**Single mutations in a minibinder against a DUF6504 domain-containing protein**

The target is a DUF6504 domain-containing protein from an Anaerolineae bacterium, and the binder is a 93-residue minibinder.

Target sequence: MPTTIFQLITVELPVGAGHDALPAAFWWHGRRYEIAGYGRRWQDEDESWQHLLAQTRAGDTVELRRHGQTGEWQLARAWWQDAAV

Starting binder sequence: GELSRREIIDAFFEFLGEHVDEIRSDADLERFFERFADEIARRSGRLSERQRRIIERIYGQIEFMLEDPAELGRLIRERPEELRRNLEEFLAQ

Computed backbone of the complex, before any changes:
Amino acid sequence: MPTTIFQLITVELPVGAGHDALPAAFWWHGRRYEIAGYGRRWQDEDESWQHLLAQTRAGDTVELRRHGQTGEWQLARAWWQDAAV
Amino acid sequence: GELSRREIIDAFFEFLGEHVDEIRSDADLERFFERFADEIARRSGRLSERQRRIIERIYGQIEFMLEDPAELGRLIRERPEELRRNLEEFLAQ
Repeated sequence: MPTTIFQLITVELPVGAGHDALPAAFWWHGRRYEIAGYGRRWQDEDESWQHLLAQTRAGDTVELRRHGQTGEWQLARAWWQDAAV
Repeated sequence: GELSRREIIDAFFEFLGEHVDEIRSDADLERFFERFADEIARRSGRLSERQRRIIERIYGQIEFMLEDPAELGRLIRERPEELRRNLEEFLAQ
């Protein structure tokens, strides 16, 4: 089953992109995860979180989410290719 | 004993064919993979960490590919060999 995380992350946006662009990479526990592709997106019923599935260059599938009010990003869940980091 | 990657992929398509009509939501998809993990454990005598990783990677790829879990049935009816090839290539990385 996926690893449940729900921790704050730092995202990198594409060069020249606006603040609402999708992340090109993220940092978690001192490691950089380059994003190779995006999957589906959805919003919570109360619109508090905007969710994004992404696949890292290494082949991990991750759920990222951005808070609608604060703009903070979290790593919510991960389907790691290897044993958990 | 422990199932190989190919045996787990084969079992996945068997189990999916039996249960896909039950999959309408993300919660259904999660329940399906929990049951699938139990089935692999039953076939192999236990669920090894290697087998768990393969199942989790299949699950992650399915989540990544789908716009809607309810469309998984249509995908396996219309393009089953394409889905199998995708999973085989993904898991070989």

Every structure described here, and every gain, loss or tie, is a computational estimate and not a measurement.

1. The first round tests Arg57→Tyr, in helix 3 of the binder. In the starting design, Arg57 lies against Gln81, in a loop of the target. One would expect the Arg57→Tyr variant, compared with the starting design, to bind the target more weakly, so the starting design remains the reference. Tyr57 still rests on Gln81. The listed contacts therefore do not explain the loss.

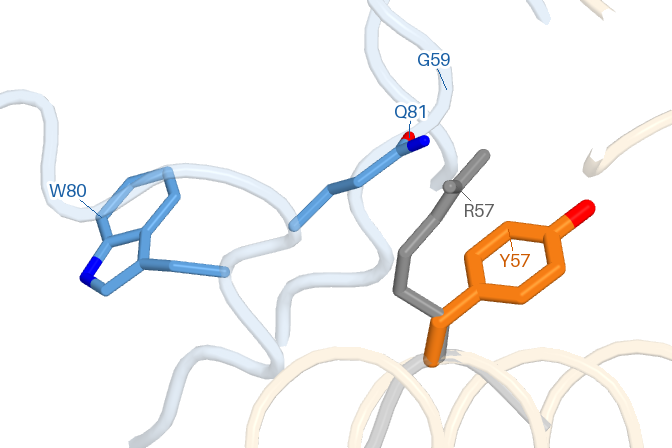
Close-up of Arg57→Tyr, with the old side chain in gray, the new one in orange and target residues Gly59, Trp80 and Gln81 in blue. These views use one predicted model apiece and draw its polar contacts as dashes; the text goes by what most predictions agree on, which may be fewer bonds.

2. The second round tests Tyr59→Ala, also in helix 3. Tyr59 covers the target's Met1 and Pro2, at the start of the chain, and Trp79, in a strand. Predicted binding of this binder to the target, given Tyr59→Ala, stays level, and the mutation is not carried forward. Ala59 only grazes Trp79. Elsewhere, binder Glu30 forms a salt bridge with target Arg77, Arg53 reaches Ala83, and the Glu56 side chain hydrogen-bonds to the backbone of Trp80. These new contacts may offset the lost aromatic surface.

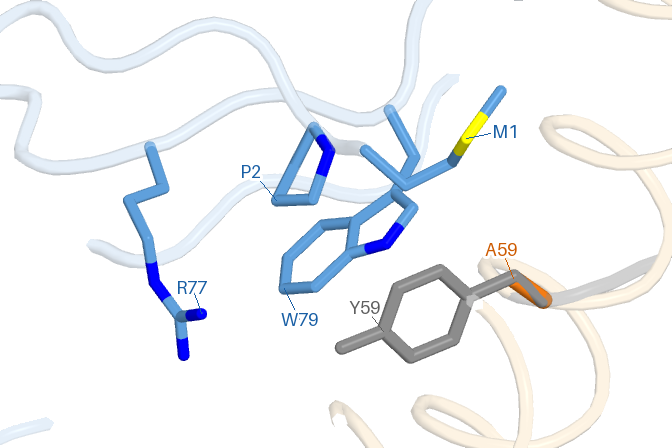
Close-up of Tyr59→Ala, with target residues Met1, Pro2, Arg77 and Trp79.

3. The third round tests Pro69→Leu, in helix 4. Pro69 has no steady contact with the target. Modeling suggests that, upon Pro69→Leu, the binder retains its affinity for the target; the starting design stays in place. Leu69 makes no steady contact either, which fits a position that sits outside the working interface.

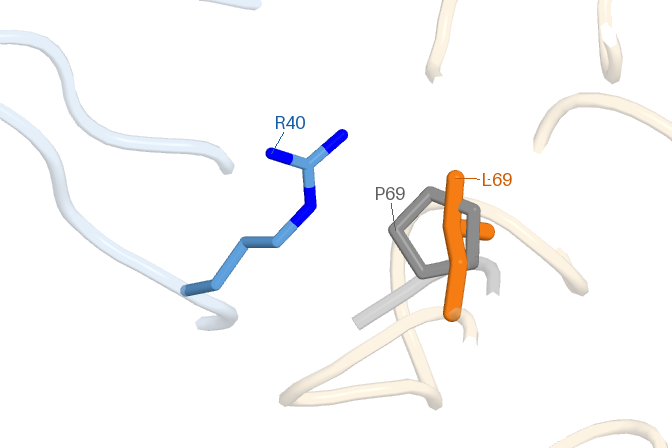
Close-up of Pro69→Leu, with target residue Arg40.

4. The fourth round returns to position 57 with Arg57→Ile, again replacing a long, charged side chain that lies on the target's Gln81. The predicted affinity for Arg57→Ile is flat, and the mutation is not kept. Ile57 still touches Gln81. In addition, the Glu56 side chain hydrogen-bonds to the backbone of target Trp80, and binder Phe90 reaches Gln55. These additions may make up for the lost arginine, although the contacts do not settle the point.

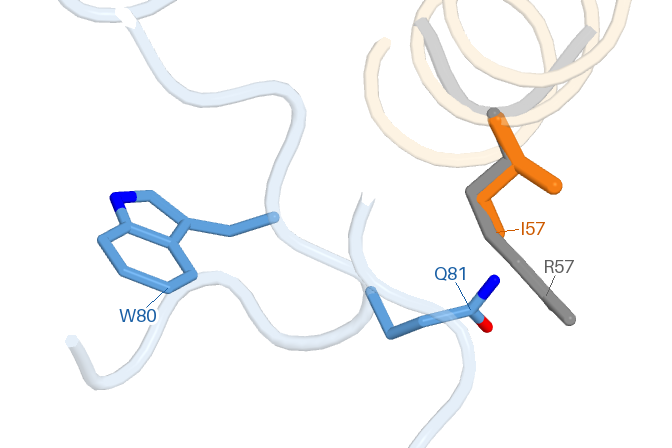
Close-up of Arg57→Ile, with target residues Trp80 and Gln81.

5. The fifth round tests Asp26→Met, in helix 2. Asp26 forms a salt bridge with Arg40, in a strand of the target. One would expect the Asp26→Met variant, compared with the best design so far, to bind the target more weakly, so aspartate stays. Met26 still lies against Arg40, but it has no charge to pair with the arginine, which is the likely reason for the loss. The backbone hydrogen bond from Gly60 to target Thr61 also disappears. A new salt bridge from Glu63 to Arg77 and a contact from Phe90 to Gln55 do not appear to compensate.

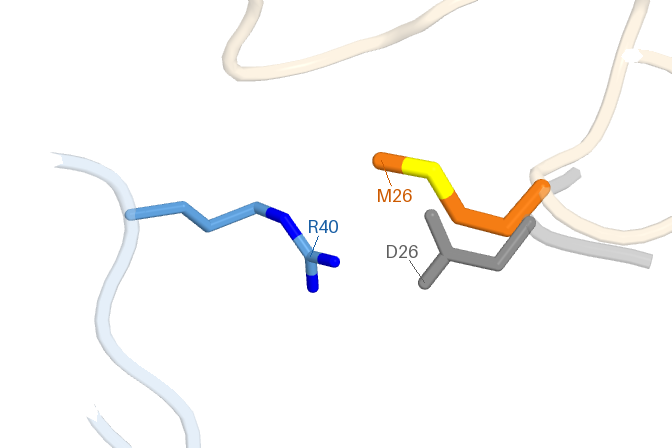
Close-up of Asp26→Met, with target residue Arg40.

6. The sixth round tests Gly60→His, in helix 3. Gly60 has no side chain, and its backbone hydrogen-bonds to Thr61, in a strand of the target. Predicted binding of this binder to the target, given Gly60→His, drops sharply, and the mutation is rejected. The model no longer places the binder reliably on the target, so no new contacts can be read. A likely reason is size: an imidazole ring is being added where the binder backbone itself meets the target.

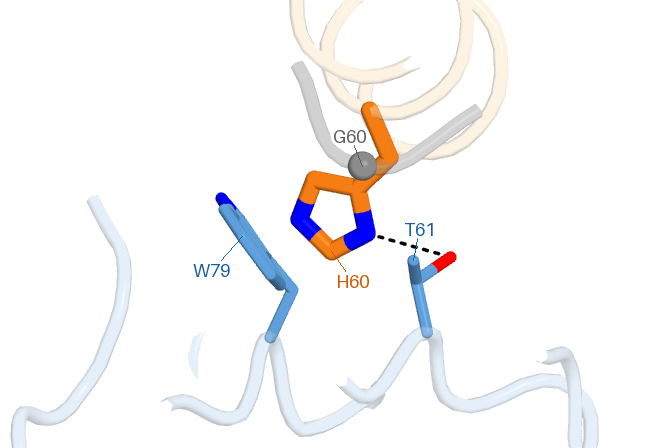
Close-up of Gly60→His, with target residues Thr61 and Trp79.

7. The seventh round tests Pro69→Tyr, at the helix 4 position that has no steady contact in the best design so far. Modeling suggests that, upon Pro69→Tyr, the binder retains its affinity for the target, and proline stays. Tyr69 makes only glancing contact with target Arg40. Even a large aromatic side chain seems to find too little surface here to matter.

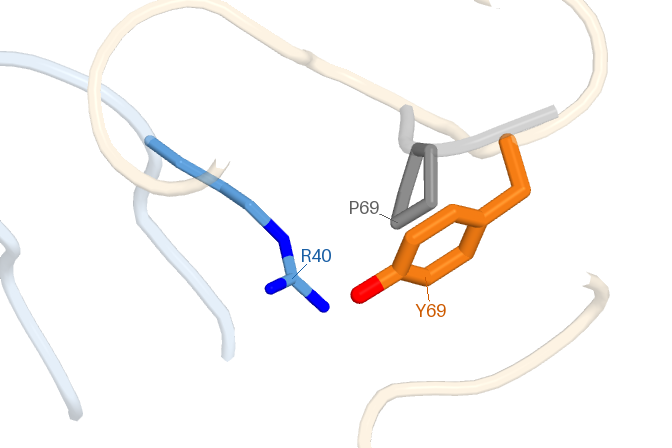
Close-up of Pro69→Tyr, with target residue Arg40.

8. The eighth round tests Arg57→Met, replacing the arginine on Gln81 with a flexible, uncharged side chain. The predicted affinity for Arg57→Met is down, and arginine is retained. Met57 keeps the contact with Gln81. Tyrosine and methionine are thus both predicted to be worse here, while isoleucine is level. Loss of charge alone cannot account for that pattern, and neither can the contacts.

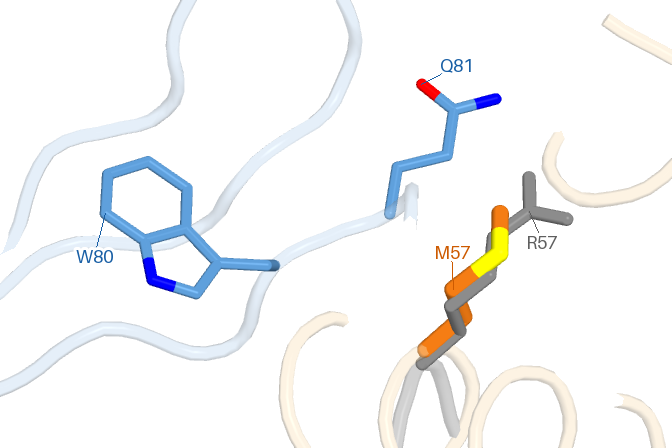
Close-up of Arg57→Met, with target residues Trp80 and Gln81.

9. The ninth round tests Phe64→Arg, in helix 3. Phe64 is in contact with five target strand residues: Gly37, Tyr38, Gly39, Ala54 and Gln55. One would expect the Phe64→Arg variant, compared with the best design so far, to bind the target far more weakly, and phenylalanine stays. The predicted placement on the target is no longer dependable, so contacts for Arg64 cannot be given. The probable cause is the replacement of a broad, nonpolar aromatic ring by a charged side chain in a closely packed spot.

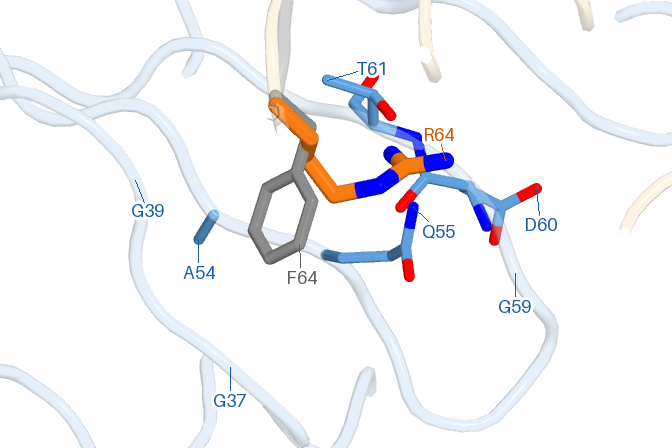
Close-up of Phe64→Arg, with the variant laid onto the earlier design's pose and target residues Gly37, Gly39, Ala54, Gln55, Gly59, Asp60 and Thr61.

10. The tenth round tests Phe90→His, in helix 5. Phe90 rests on Gly59, in a strand of the target. Predicted binding of this binder to the target, given Phe90→His, rises, and the mutation is carried forward into a new best design. His90 keeps the contact with Gly59 and adds a hydrogen bond to Gln81. Binder Arg57 also hydrogen-bonds to Gln81. A likely reason is that histidine keeps an aromatic ring while adding polarity that phenylalanine lacks.

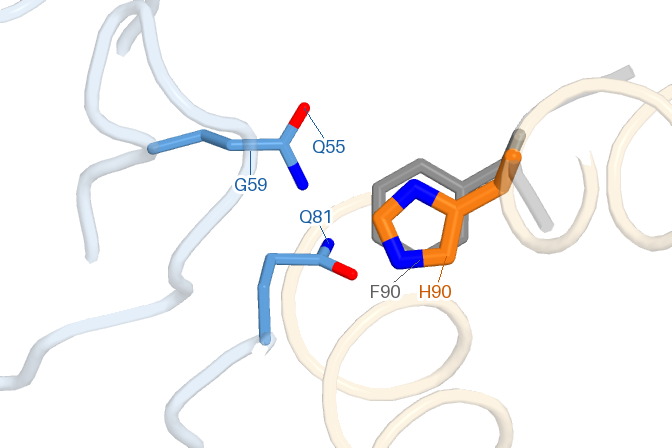
Close-up of Phe90→His, with target residues Gln55, Gly59 and Gln81.

11. The eleventh round tests Glu63→Pro, in helix 3 of the design that now carries His90. Glu63 forms a salt bridge with target Arg40 and lies against Trp79. Modeling suggests that, upon Glu63→Pro, the binder loses much of its affinity for the target, and glutamate stays. The complex is no longer predicted with any assurance, so contacts for Pro63 are not available. Proline is a poor fit within a helix, and a disturbed helix 3 is a plausible cause.

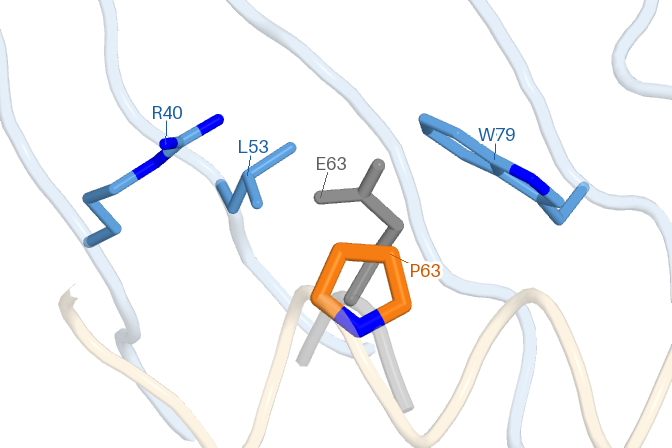
Close-up of Glu63→Pro, with target residues Arg40, Leu53 and Trp79.

12. The twelfth round tests Glu67→Pro, in the loop after helix 3. Glu67 lightly brushes target Arg40. The predicted affinity for Glu67→Pro is flat, and the mutation is not adopted. Pro67 touches Arg40 just as lightly, while binder Phe33 loses its contact with Met1. With so slight a contact at the start, there is probably little to lose at position 67.

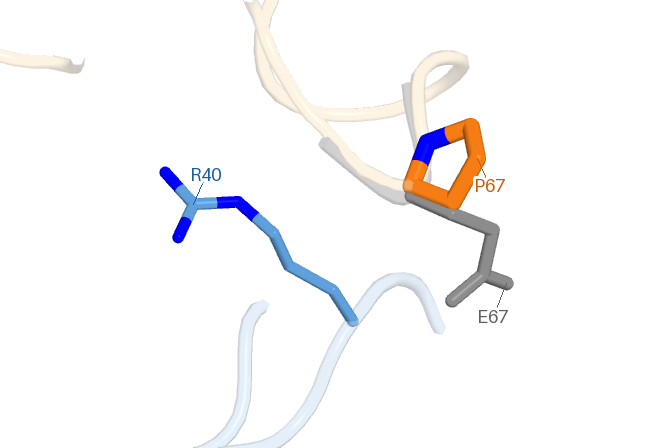
Close-up of Glu67→Pro, with target residue Arg40.

13. The thirteenth round tests His90→Ser, at the helix 5 position changed earlier. His90 lies on target Gly59 and hydrogen-bonds to Gln81. One would expect the His90→Ser variant, compared with the best design so far, to bind the target more weakly, so histidine stays. Ser90 only skims Gly59, and its bond to Gln81 is gone, although Arg57 now rests on Gly59. Serine is polar but small and has no ring, which probably leaves it short of what histidine provides.

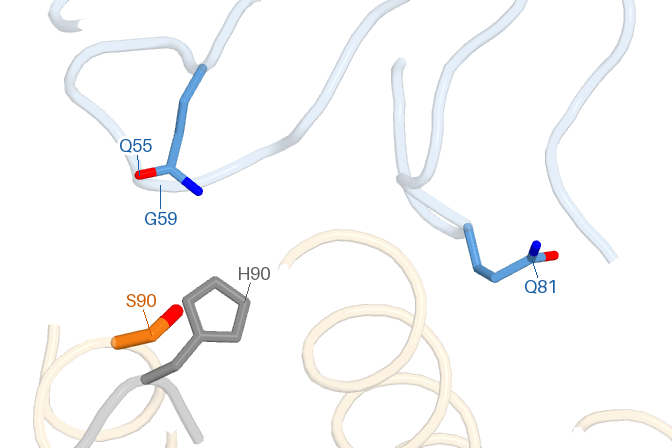
Close-up of His90→Ser, with target residues Gln55, Gly59 and Gln81.

14. The fourteenth round tests Leu66→His, in the loop after helix 3. Leu66 has only a marginal contact with target Arg40. Predicted binding of this binder to the target, given Leu66→His, drops, and leucine stays. His66 makes a fuller contact with Arg40, while Phe33 again loses Met1. That same loss came with a level result for Glu67→Pro, so it does not explain this one, and the remaining contacts offer no clear reason.

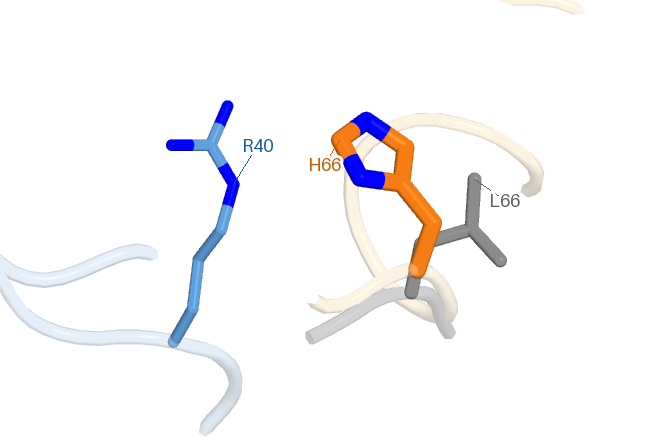
Close-up of Leu66→His, with target residue Arg40.

15. The fifteenth round tests Glu56→Thr, in helix 3. Glu56 lies against target Trp79. Modeling suggests that, upon Glu56→Thr, the binder gains affinity for the target, and threonine is carried forward alongside His90. Thr56 still touches Trp79, and its side chain hydrogen-bonds to the backbone of Met1. Nearby, Arg57 leaves Gln81 for Gly59, the backbone of Ala58 and a salt bridge with Asp60. Removing the negative charge of Glu56 may help free Arg57 to pair with the target's aspartate.

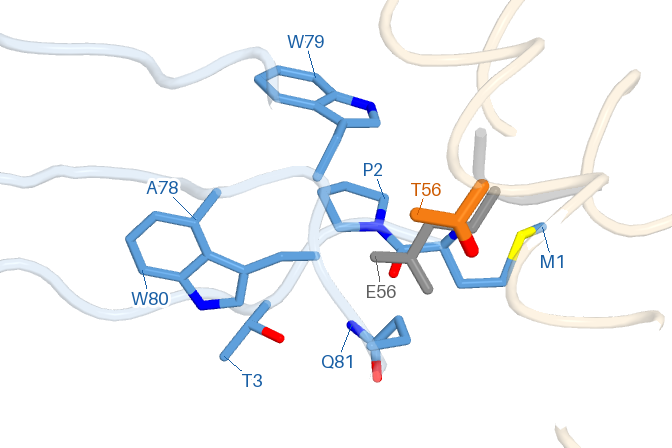
Close-up of Glu56→Thr, with target residues Met1, Pro2, Thr3, Ala78, Trp79, Trp80 and Gln81.

16. The sixteenth round tests Arg50→Ser, in helix 3. Arg50 has no steady contact with the target. The predicted affinity for Arg50→Ser is flat, and arginine is kept. Ser50 has no steady contact either, as expected if this residue lies beyond reach of the target.

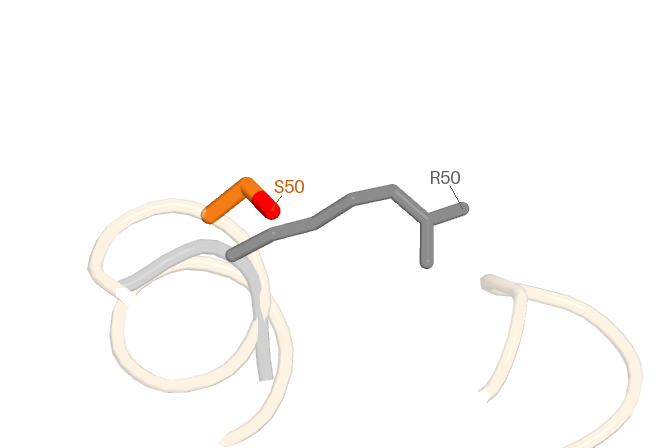
Close-up of Arg50→Ser, where no target residue is close enough to be drawn.

17. The seventeenth round tests Arg52→Ser, in helix 3. In the best design so far, Arg52 lies against target Gln81. One would expect the Arg52→Ser variant to bind the target just as tightly as that design, and the mutation is not carried forward. Ser52 hydrogen-bonds to Gln81, so one modest contact probably stands in for another.

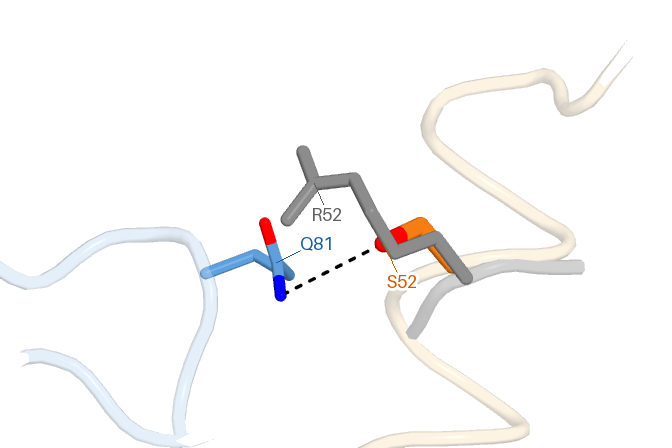
Close-up of Arg52→Ser, with target residue Gln81.

18. The eighteenth round tests Arg53→Tyr, in helix 3. Arg53 forms a salt bridge with Asp82, in a loop of the target. Predicted binding of this binder to the target, given Arg53→Tyr, rises, and tyrosine is carried forward with His90 and Thr56. Tyr53 hydrogen-bonds to Asp60 and lies on Trp80 and Gln81, while Arg57 loses its hydrogen bond to the backbone of Ala58. An aromatic side chain with a polar hydroxyl suits a surface that offers both a tryptophan and an aspartate, which may outweigh the lost salt bridge.

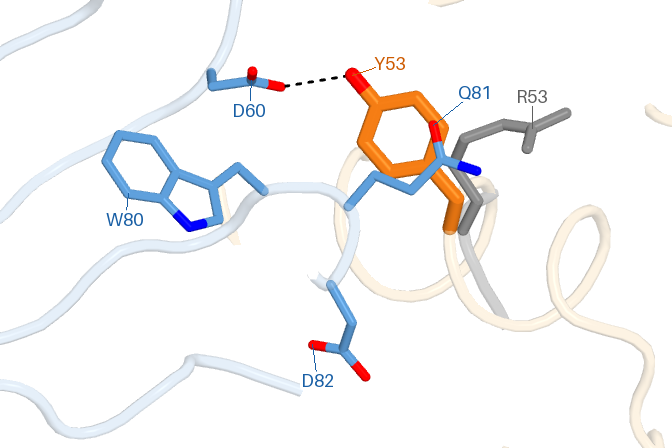
Close-up of Arg53→Tyr, with target residues Asp60, Trp80, Gln81 and Asp82.

19. The nineteenth round tests Glu63→Lys, in helix 3, where Glu63 pairs with target Arg40 and lies on Trp79. Modeling suggests that, upon Glu63→Lys, the binder retains its affinity for the target, and glutamate stays. Lys63 places a like charge near Arg40, yet it also touches Leu53 and Trp79, and the backbone of Glu67 now hydrogen-bonds to Arg40. These contacts may offset the lost charge pairing.

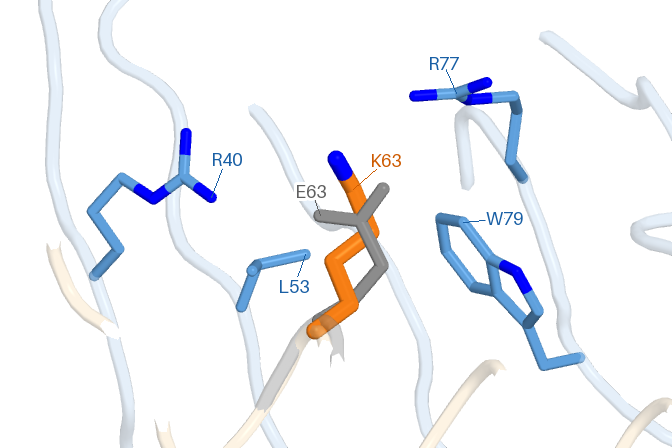
Close-up of Glu63→Lys, with target residues Arg40, Leu53, Arg77 and Trp79.

The best design overall is the starting binder with three mutations, Phe90→His, Glu56→Thr and Arg53→Tyr. It is predicted to bind far better than the start.

Final binder sequence: GELSRREIIDAFFEFLGEHVDEIRSDADLERFFERFADEIARRSGRLSERQRYIITRIYGQIEFMLEDPAELGRLIRERPEELRRNLEEHLAQ

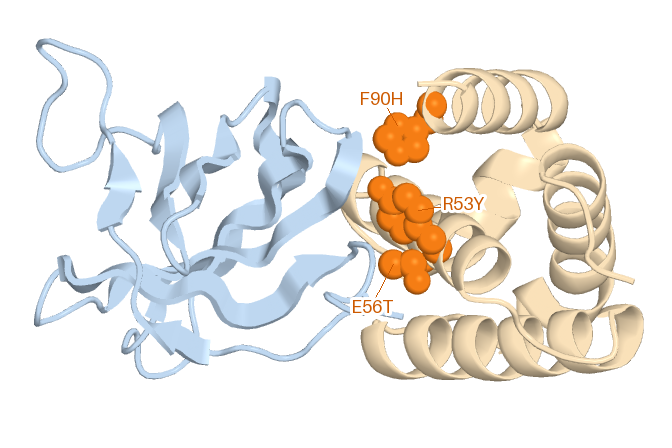
The whole final complex, with the target in pale blue, the binder in pale orange and the side chains that differ from the start as orange spheres.

**What this target wants from a binder**

The predictions favor a binder whose helix 3 carries most of the interface, supported by helices 2 and 5. Position 64 wants a broad, nonpolar aromatic side chain against the target's strands, and arginine there is predicted to be very damaging. Position 60 favors glycine, whose backbone meets Thr61; histidine, the only alternative tried, fares very badly.

Around Trp79, Trp80 and the loop ending the target chain, the predictions favor threonine at 56 and tyrosine at 53, side chains that combine contact surface with hydrogen bonding. At 90, histidine is preferred to both phenylalanine and serine, which suggests that a ring and polarity are useful together. Arginine at 57 ends up paired with Asp60. Its replacements were tried only before that pairing appeared, and one of them was level, so its importance remains open.

Near Arg40, an acidic residue at 26 is favored over methionine. The acid at 63 is less clearly needed, since lysine is predicted to do equally well, but proline within that helix is best avoided. Leucine at 66 is favored over histidine, for reasons the contacts do not show. Tyrosine at 59 makes wide contact, yet alanine is predicted to match it. Positions 50, 52, 67 and 69 tolerate the changes tried, so they offer freedom more than affinity.